The surface this binder covered was a small patch of beta strands and an adjoining loop, where leucines, an isoleucine and a proline lay among polar and charged side chains. It belonged to a hypervirulence associated TUDOR domain-containing protein from Microvirga.

Here is the target sequence: MTTHAFKIGQHVQAKETPLCNMPHGTFSIVNLLPSAADGVPLYHIRRIPDGDERIVRQYEIEVARGGSGDEFGRDERMH

And here is the starting design, a 73-residue minibinder: DREKERELVKIFIKVYRQLRENNGEEVDESSLYKTGRMYAKANGLDEKYQFPGSMKEFRKFLRKFRREIFEAQ

Here is the predicted structure of the unmutated complex.
């Protein structure tokens, strides 16, 4: 039984939080992994440009903005 | 030792089962080792148990536990 919120092939990125040290960039979900002992879902992800792979916890990632087609370009405030 | 070895087997069963569910296909030894090691490391389990440090050590481990891991469908 899994509680994974993301699917294989889905594009994700690091959450914008002070506690997230995940590198910038868009990653693709390679595999769902069994939840950690504390019940947190885990993922094997791969960075799209260079293929860098890592394991992350569900709360460290979110849907990638550039990959969703859901844009915020009119309200871009990234300075 | 034996208890840690049995816990390691449980970890590989869990990872194997998830990988099969992900693709619904065969999971070879290399994929299981790579993913299992990454998973264990992410959970701080690789130092707690006698985790195989190489594919060679993993194959040695599998000589004892292959059926339990791959045929635990």
């Amino acid at each position: 039984m899994t509680t994974h919120a993301f699917k294989i092939g889905q594009h994700v990125q690091a959450k914008e939080t002070p506690l997230c040290n995940m590198p910038h960039g868009t990653f693709s979900i390679v595999n769902l992994l069994p939840s950690a002992a504390d019940g947190v879902p885990l993922y094997h992800i791969r960075r799209i440009p260079d293929g860098d792979e890592r394991i992350v916890r569900q709360y460290e990632i979110e849907v990638a903005r550039g990959g969703s087609g859901d844009e915020f370009g009119r309200d871009e405030r990234m300075h | 030792d034996r208890e840690k070895e049995r816990e390691l087997v449980k970890i590989f069963i869990k990872v194997y089962r998830q990988l099969r569910e992900n693709n619904g296909e065969e999971v070879d030894e290399s994929s299981l080792y790579k993913t299992g090691r990454m998973y264990a490391k992410a959970n701080g389990l690789d130092e707690k148990y006698q985790f195989p440090g190489s594919m060679k050590e993993f194959r040695k481990f599998l000589r004892k536990f292959r059926r339990e891991i791959f045929e635990a469908q």

Every structure and effect we will see came from a computational model of the interface, and none was measured.

At the start, the binder's first helix laid K14, Q18, L19 and N22 along the target's stretch from N31 to P34. Its second helix brought K34, M38 and A42 against the strand carrying the target's E53, R54 and I55, while binder Y39 reached the loop. At each step, a script made several mutations in the best design so far, which we will call the parent.

## Step 1

The change was L19Q+K34Y+M38P, and the predicted hold on the target loosened. Binder Q19 made a hydrogen bond to target N31, but tyrosine at 34 gave up the salt bridge to target E53. Where M38 had packed against the target's H44, R54 and I55, proline only grazed I55. Those losses probably outweighed the new bond.

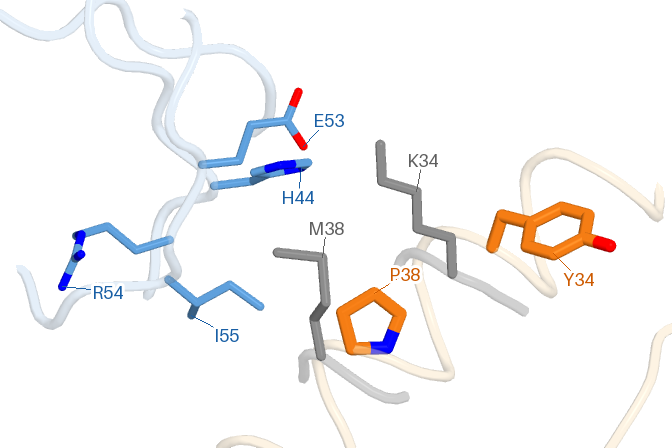
M38P and K34Y near target H44, E53, R54 and I55, with old side chains in gray, new ones in orange and target residues in blue. Only one of the repeated predictions is pictured each time, with dashes for its possible hydrogen bonds; the text follows the consensus of the predictions, so the two can differ.

## Step 2

When L19R+N22L+K34R was introduced, the modelled complex was weaker. The binder's arginines preserved the old contacts with target N31 and E53. Leucine, however, lacked the amide with which binder N22 had bonded to target N31 and the L32 backbone, and it found no lasting contact. Binder N23 took over the backbone bond and V15 gained target P34, apparently without making up the difference.

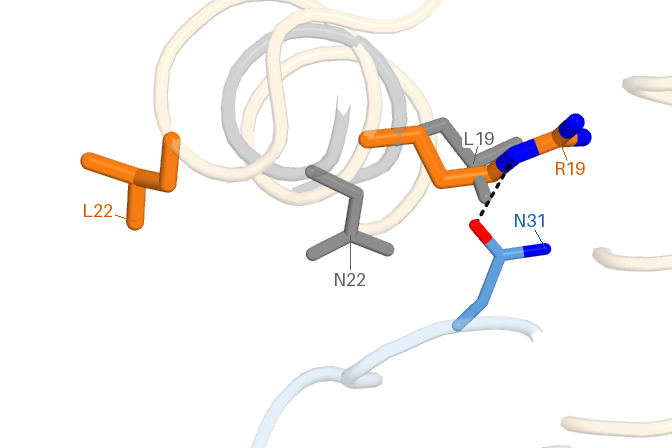
N22L and L19R near target N31, with the old binder laid onto the new pose.

## Step 3

The N22P+Y39N+A42P variant was predicted to perform far worse than the parent. The model could not place it reliably. Proline cannot donate a helical backbone hydrogen bond, so both helices may have suffered, and asparagine offered little to replace binder Y39's ring against target L33, P34 and L42.

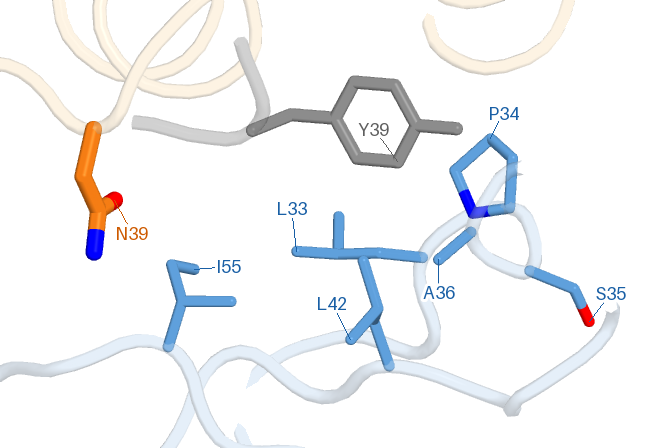
Y39N near target L33, P34, S35 and L42, with the variant laid onto the earlier design's pose.

## Step 4

Next came K14S+Q18L+N22D, and the computed hold was far looser. No trustworthy arrangement emerged. All three original side chains had rested on the target between L32 and P34. Aspartate is about the size of asparagine but cannot donate a side-chain hydrogen bond to a backbone carbonyl, one possible reason among several.

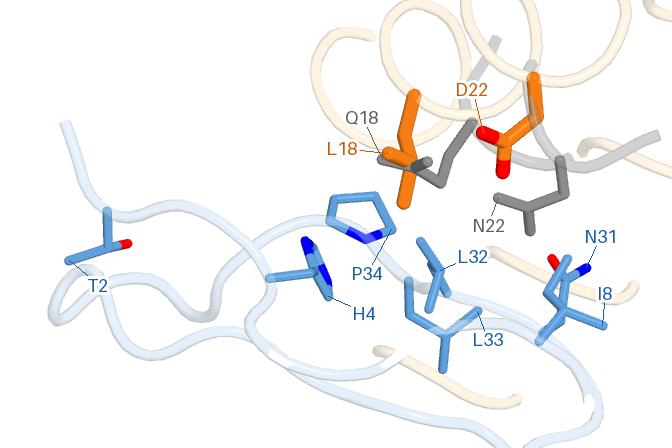
Q18L and N22D near target I8, N31, L32, L33 and P34.

## Step 5

With Q18N+L19K+N43E, the predicted complex was much weaker. Its geometry was uncertain too. Asparagine shortened binder Q18, which had spanned target L32, L33 and P34. The other mutations put charges where binder L19 had packed on target N31 and where binder N43 had brushed the loop. We cannot separate their effects.

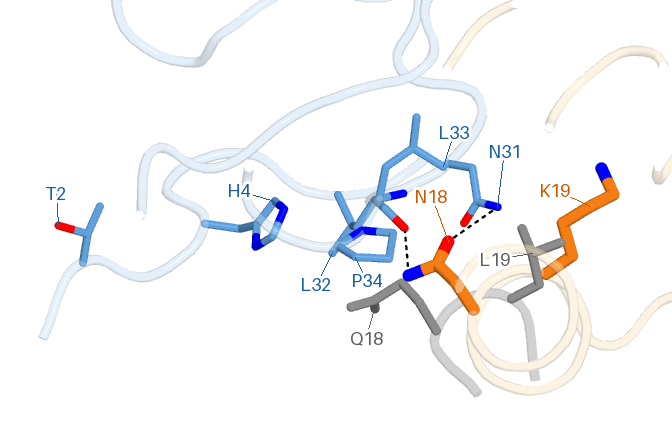
Q18N and L19K near target N31, L32, L33 and P34.

## Step 6

Q18R+K34E+Y39F fell far below the parent in the prediction. The model did not settle on a placement. Glutamate at binder position 34 would be expected to repel target E53, and phenylalanine lacked the hydroxyl with which binder Y39 had bonded to the backbone of target S35. Arginine also added bulk and charge at 18.

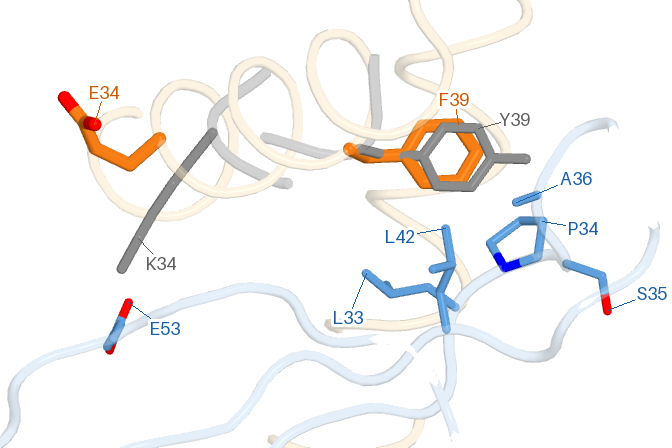
Y39F and K34E near target L33, P34, S35, L42 and E53.

## Step 7

The change was R2A+N23H+A42H, and the predicted hold tightened. Binder position 23, previously without a steady partner, now hydrogen-bonded to target N31. Histidine at 42 packed on target I55, as alanine had, but had more surface to offer, while position 2 stayed out of contact. Either histidine could have helped. All three mutations were carried into the new parent.

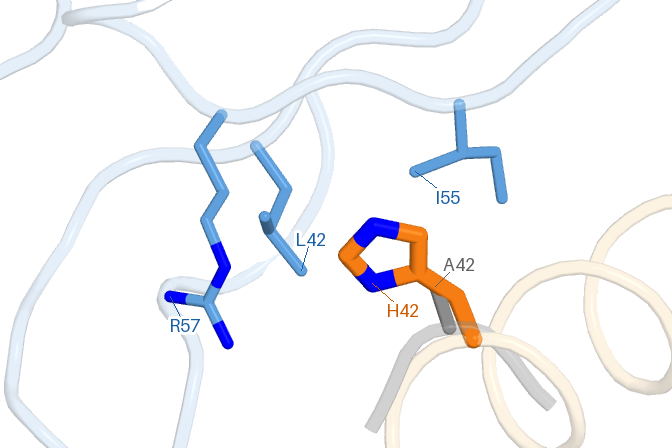
A42H near target L42, I55 and R57.

## Step 8

When N22W+T35L+N43L went in, the modelled complex was far weaker. The binder shifted. Its W22 kept none of asparagine's packing or hydrogen bonds, and its Q18 slipped off target L33. Binder L35 gained packing on target H44, and position 43 remained marginal. As in step 2, the small amide at 22 seemed hard to replace.

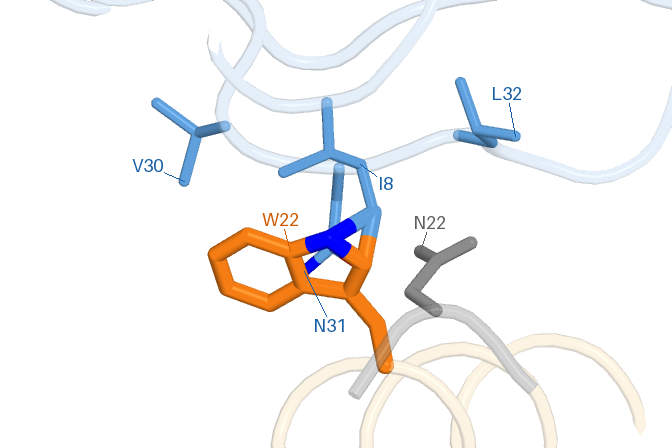
N22W near target I8, V30, N31 and L32.

## Step 9

K34R+M38F+Y39F was predicted to do much worse than the parent. This time binder R34 made no steady salt bridge. Binder F38 kept target H44 and I55 but lost R54, and F39 lost target L33 and the bond to the S35 backbone. Binder L19 also left target N31. These conservative-looking swaps had thinned the contacts of both helices.

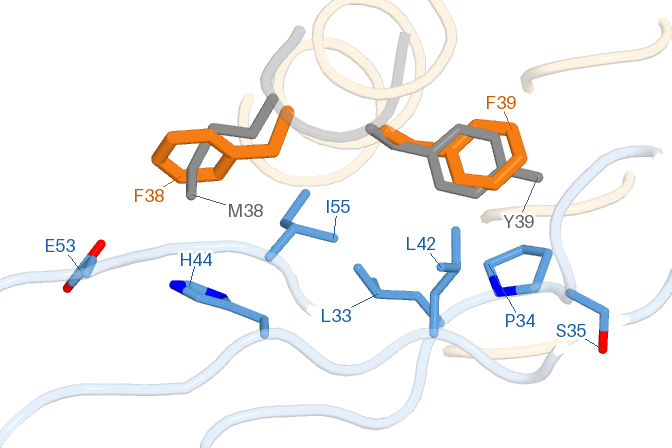
Y39F and M38F near target L33, P34, S35, H44 and I55.

## Step 10

With K14V+Q18S+H23L, the computed hold loosened greatly. There was no dependable structure to inspect. Valine and serine were probably too short to cover target L32 through P34 as binder K14 and Q18 had, and leucine could not supply binder H23's hydrogen bond to target N31.

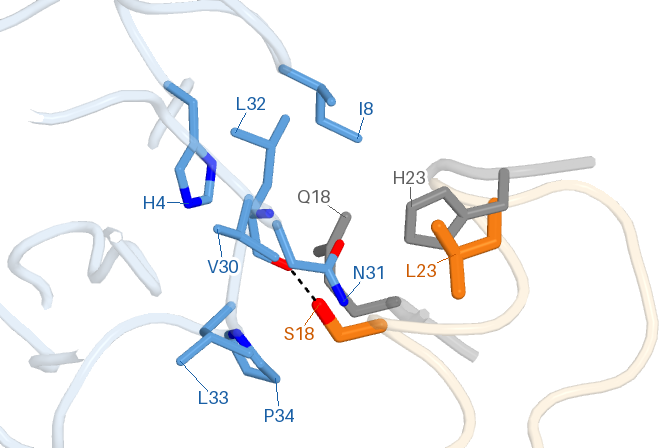
Q18S and H23L near target N31, L32, L33 and P34.

## Step 11

Introducing K14V+V15F+N22I made the predicted complex far weaker. Again the placement was unresolved. Isoleucine removed the polar group at binder position 22, while the other mutations reshaped the face opposite target P34, shortening one side chain and enlarging its neighbour. Either disturbance might have been enough.

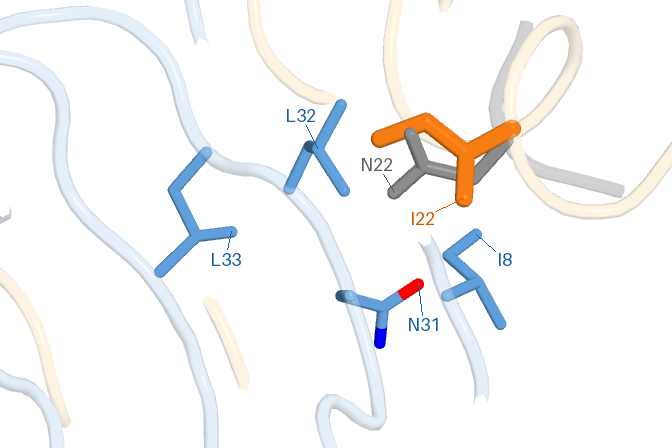
N22I near target I8, N31, L32 and L33, with the variant laid onto the earlier design's pose.

## Step 12

The E7M+S31Y+T35I variant outperformed the parent in the prediction. Binder S31 had made no steady contact, but the longer tyrosine reached target N31 with a hydrogen bond. Binder T35 had only skimmed target N31 and L33, whereas isoleucine packed on target H44. Position 7 remained off the interface. The two new contacts plausibly explained the gain, and all three mutations were kept.

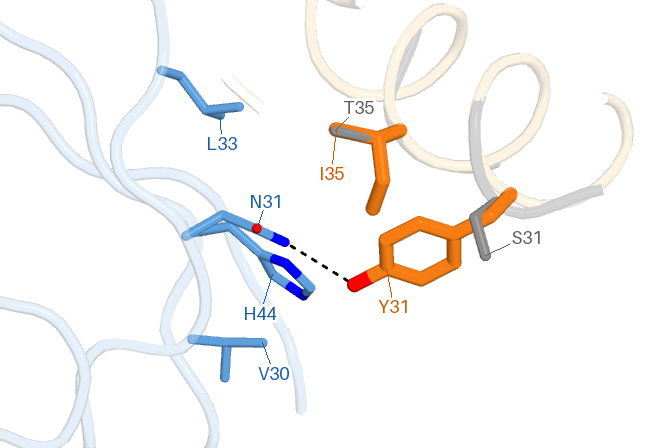
T35I and S31Y near target V30, N31, L33 and H44.

## Step 13

The change was L19V+K34R+Y39F, and the predicted hold became far looser. Binder V19 still packed on target N31. Binder R34 kept the salt bridge to target E53 but came close to the like charge of target R46. Binder F39 lost target L33 and tyrosine's bonds to the P34 and S35 backbone. New contacts from binder Y31 to target H44, and from binder I35 to target L33, evidently did not compensate.

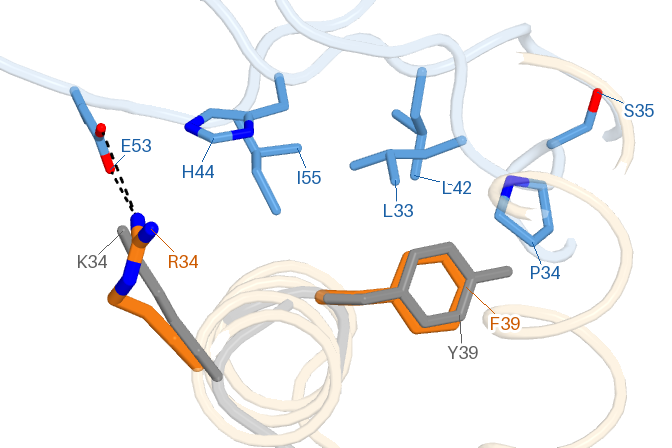
Y39F and K34R near target L33, P34, S35, L42 and E53.

## Step 14

When K14M+V15M+H42M was introduced, the modelled complex was much weaker. Yet binder M14 and M15 both still packed on target P34, and M42 extended its reach from target I55 to L42 and R57. Binder Y31 gained contacts too, although Y39 lost target L33. The contacts did not readily explain so large a drop.

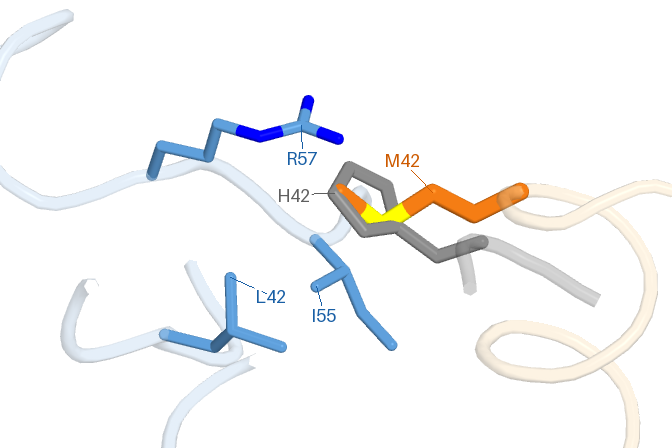
H42M near target L42, I55 and R57.

## Step 15

V15A+Q18M+Y39M was predicted to perform far below the parent. The model could not dock it convincingly. All three binder positions had touched target P34. Alanine offered less surface there, and the methionines replaced an amide and a hydrogen-bonding ring, so hydrophobicity alone seemed insufficient for this loop.

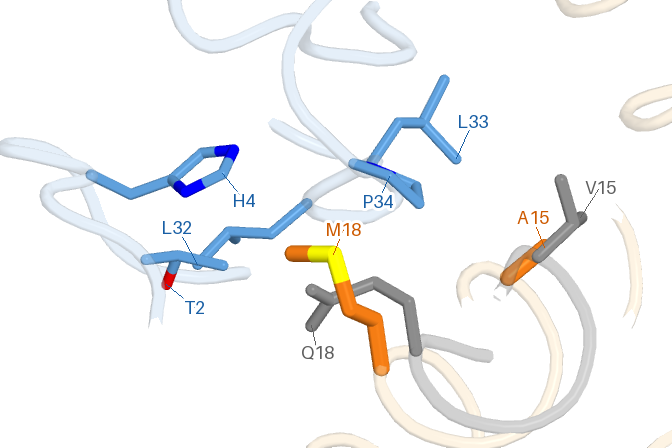
Q18M and V15A near target L32, L33 and P34.

## Step 16

Then came Y16R+E26G+Y39W, and the computed hold was tighter. Binder W39 kept the packing on target L33 and P34 and the bond to the P34 backbone, while giving up target L42 and S35. Unlike phenylalanine, tryptophan pairs its ring with a hydrogen-bond donor, which may be why it fitted. Positions 16 and 26 made no steady target contact before or after, but could have acted through the binder's fold. All three mutations passed to the new parent.

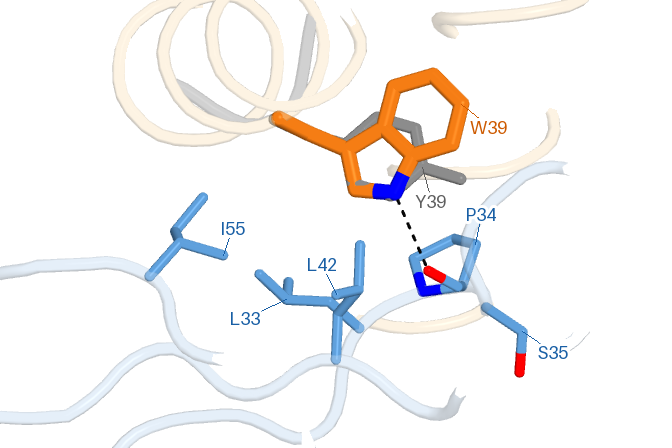
Y39W near target L33, P34, S35 and L42.

## Step 17

With V15L+Q18M+W39I, the predicted complex was far weaker. The binder sat differently altogether. Its M18 now lay on target H44, E53, R54 and I55, while L15 merely brushed I55 and I39 brushed H44. Removing the ring and its donor alongside Q18 had probably released the binder from the target's loop.

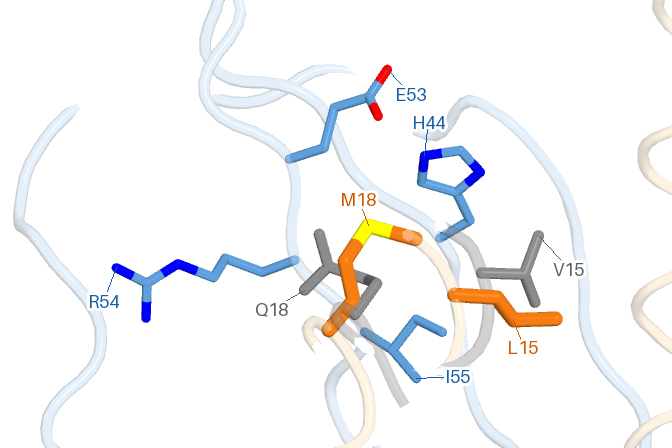
Q18M and V15L near target H44, E53, R54 and I55, with the old binder laid onto the new pose.

## Step 18

The Y31V+K34R+W39F variant fared far worse than the parent in the prediction. It had no reliable placement. Valine could not reproduce binder Y31's bond to target N31, and phenylalanine could not donate to the target's P34 backbone. Arginine kept the charge at binder position 34, so the lost bonds were the likelier cause.

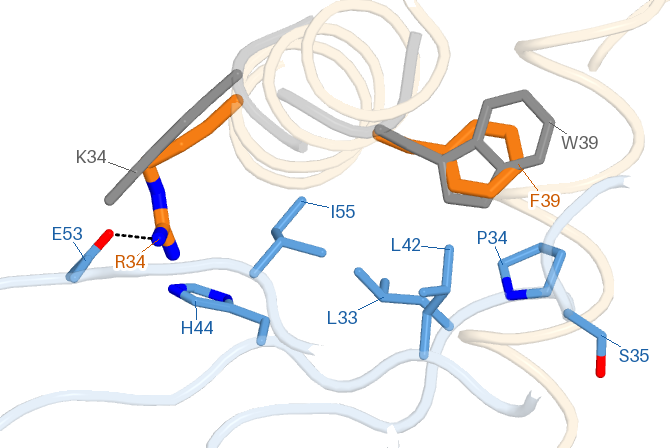
W39F and K34R near target L33, P34, L42 and E53.

## Step 19

The change was Q18R+I35M+H42Y, and the predicted hold was far looser. The model left the arrangement in doubt. The mutations disturbed three parts of the interface at once: binder Q18 on target L32 through P34, I35 on target H44, and H42 on target I55 and R57. Larger or longer side chains may have crowded these sites.

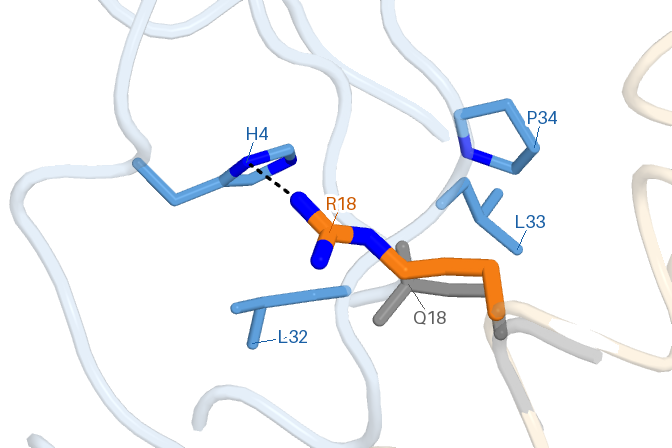
Q18R near target H4, L32, L33 and P34.

## What the target wanted

The best design was the one from step 16, carrying R2A+E7M+Y16R+N23H+E26G+S31Y+T35I+Y39W+A42H. It had a confidently modelled interface and was predicted to bind far better than the start.

Here is its sequence: DAEKERMLVKIFIKVRRQLRENHGEGVDESYLYKIGRMWAKHNGLDEKYQFPGSMKEFRKFLRKFRREIFEAQ

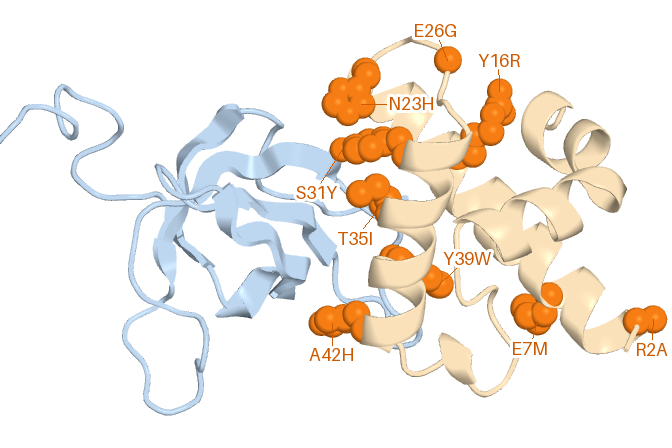
The final complex, with the target in pale blue, the binder in pale orange and side chains that differ from the start as orange spheres.

Because mutations always came in groups, the lessons for individual positions remained inferences. Around target N31, the predictions favored polar partners: binder N22, which also bonded to the target's L32 backbone and packed on I8, along with H23 and Y31, with L19 packing beside them. On the target's L32 to P34 stretch, they favored binder Q18, K14 against the proline, and at 39 an aromatic ring able to donate a hydrogen bond, either tryptophan or tyrosine.

Across the strands, they favored binder K34 opposite target E53, I35 on target H44, M38 on target R54 and I55, and H42 on target I55 and R57.

The predictions argued against prolines in the helices, an acid facing target E53, and phenylalanine or smaller side chains at binder position 39. Every variant that replaced binder Q18, N22 or K34 also fell behind, even with arginine for lysine. What they favored overall was keeping those anchors and adding hydrogen bonds and packing from nearby positions that had little contact.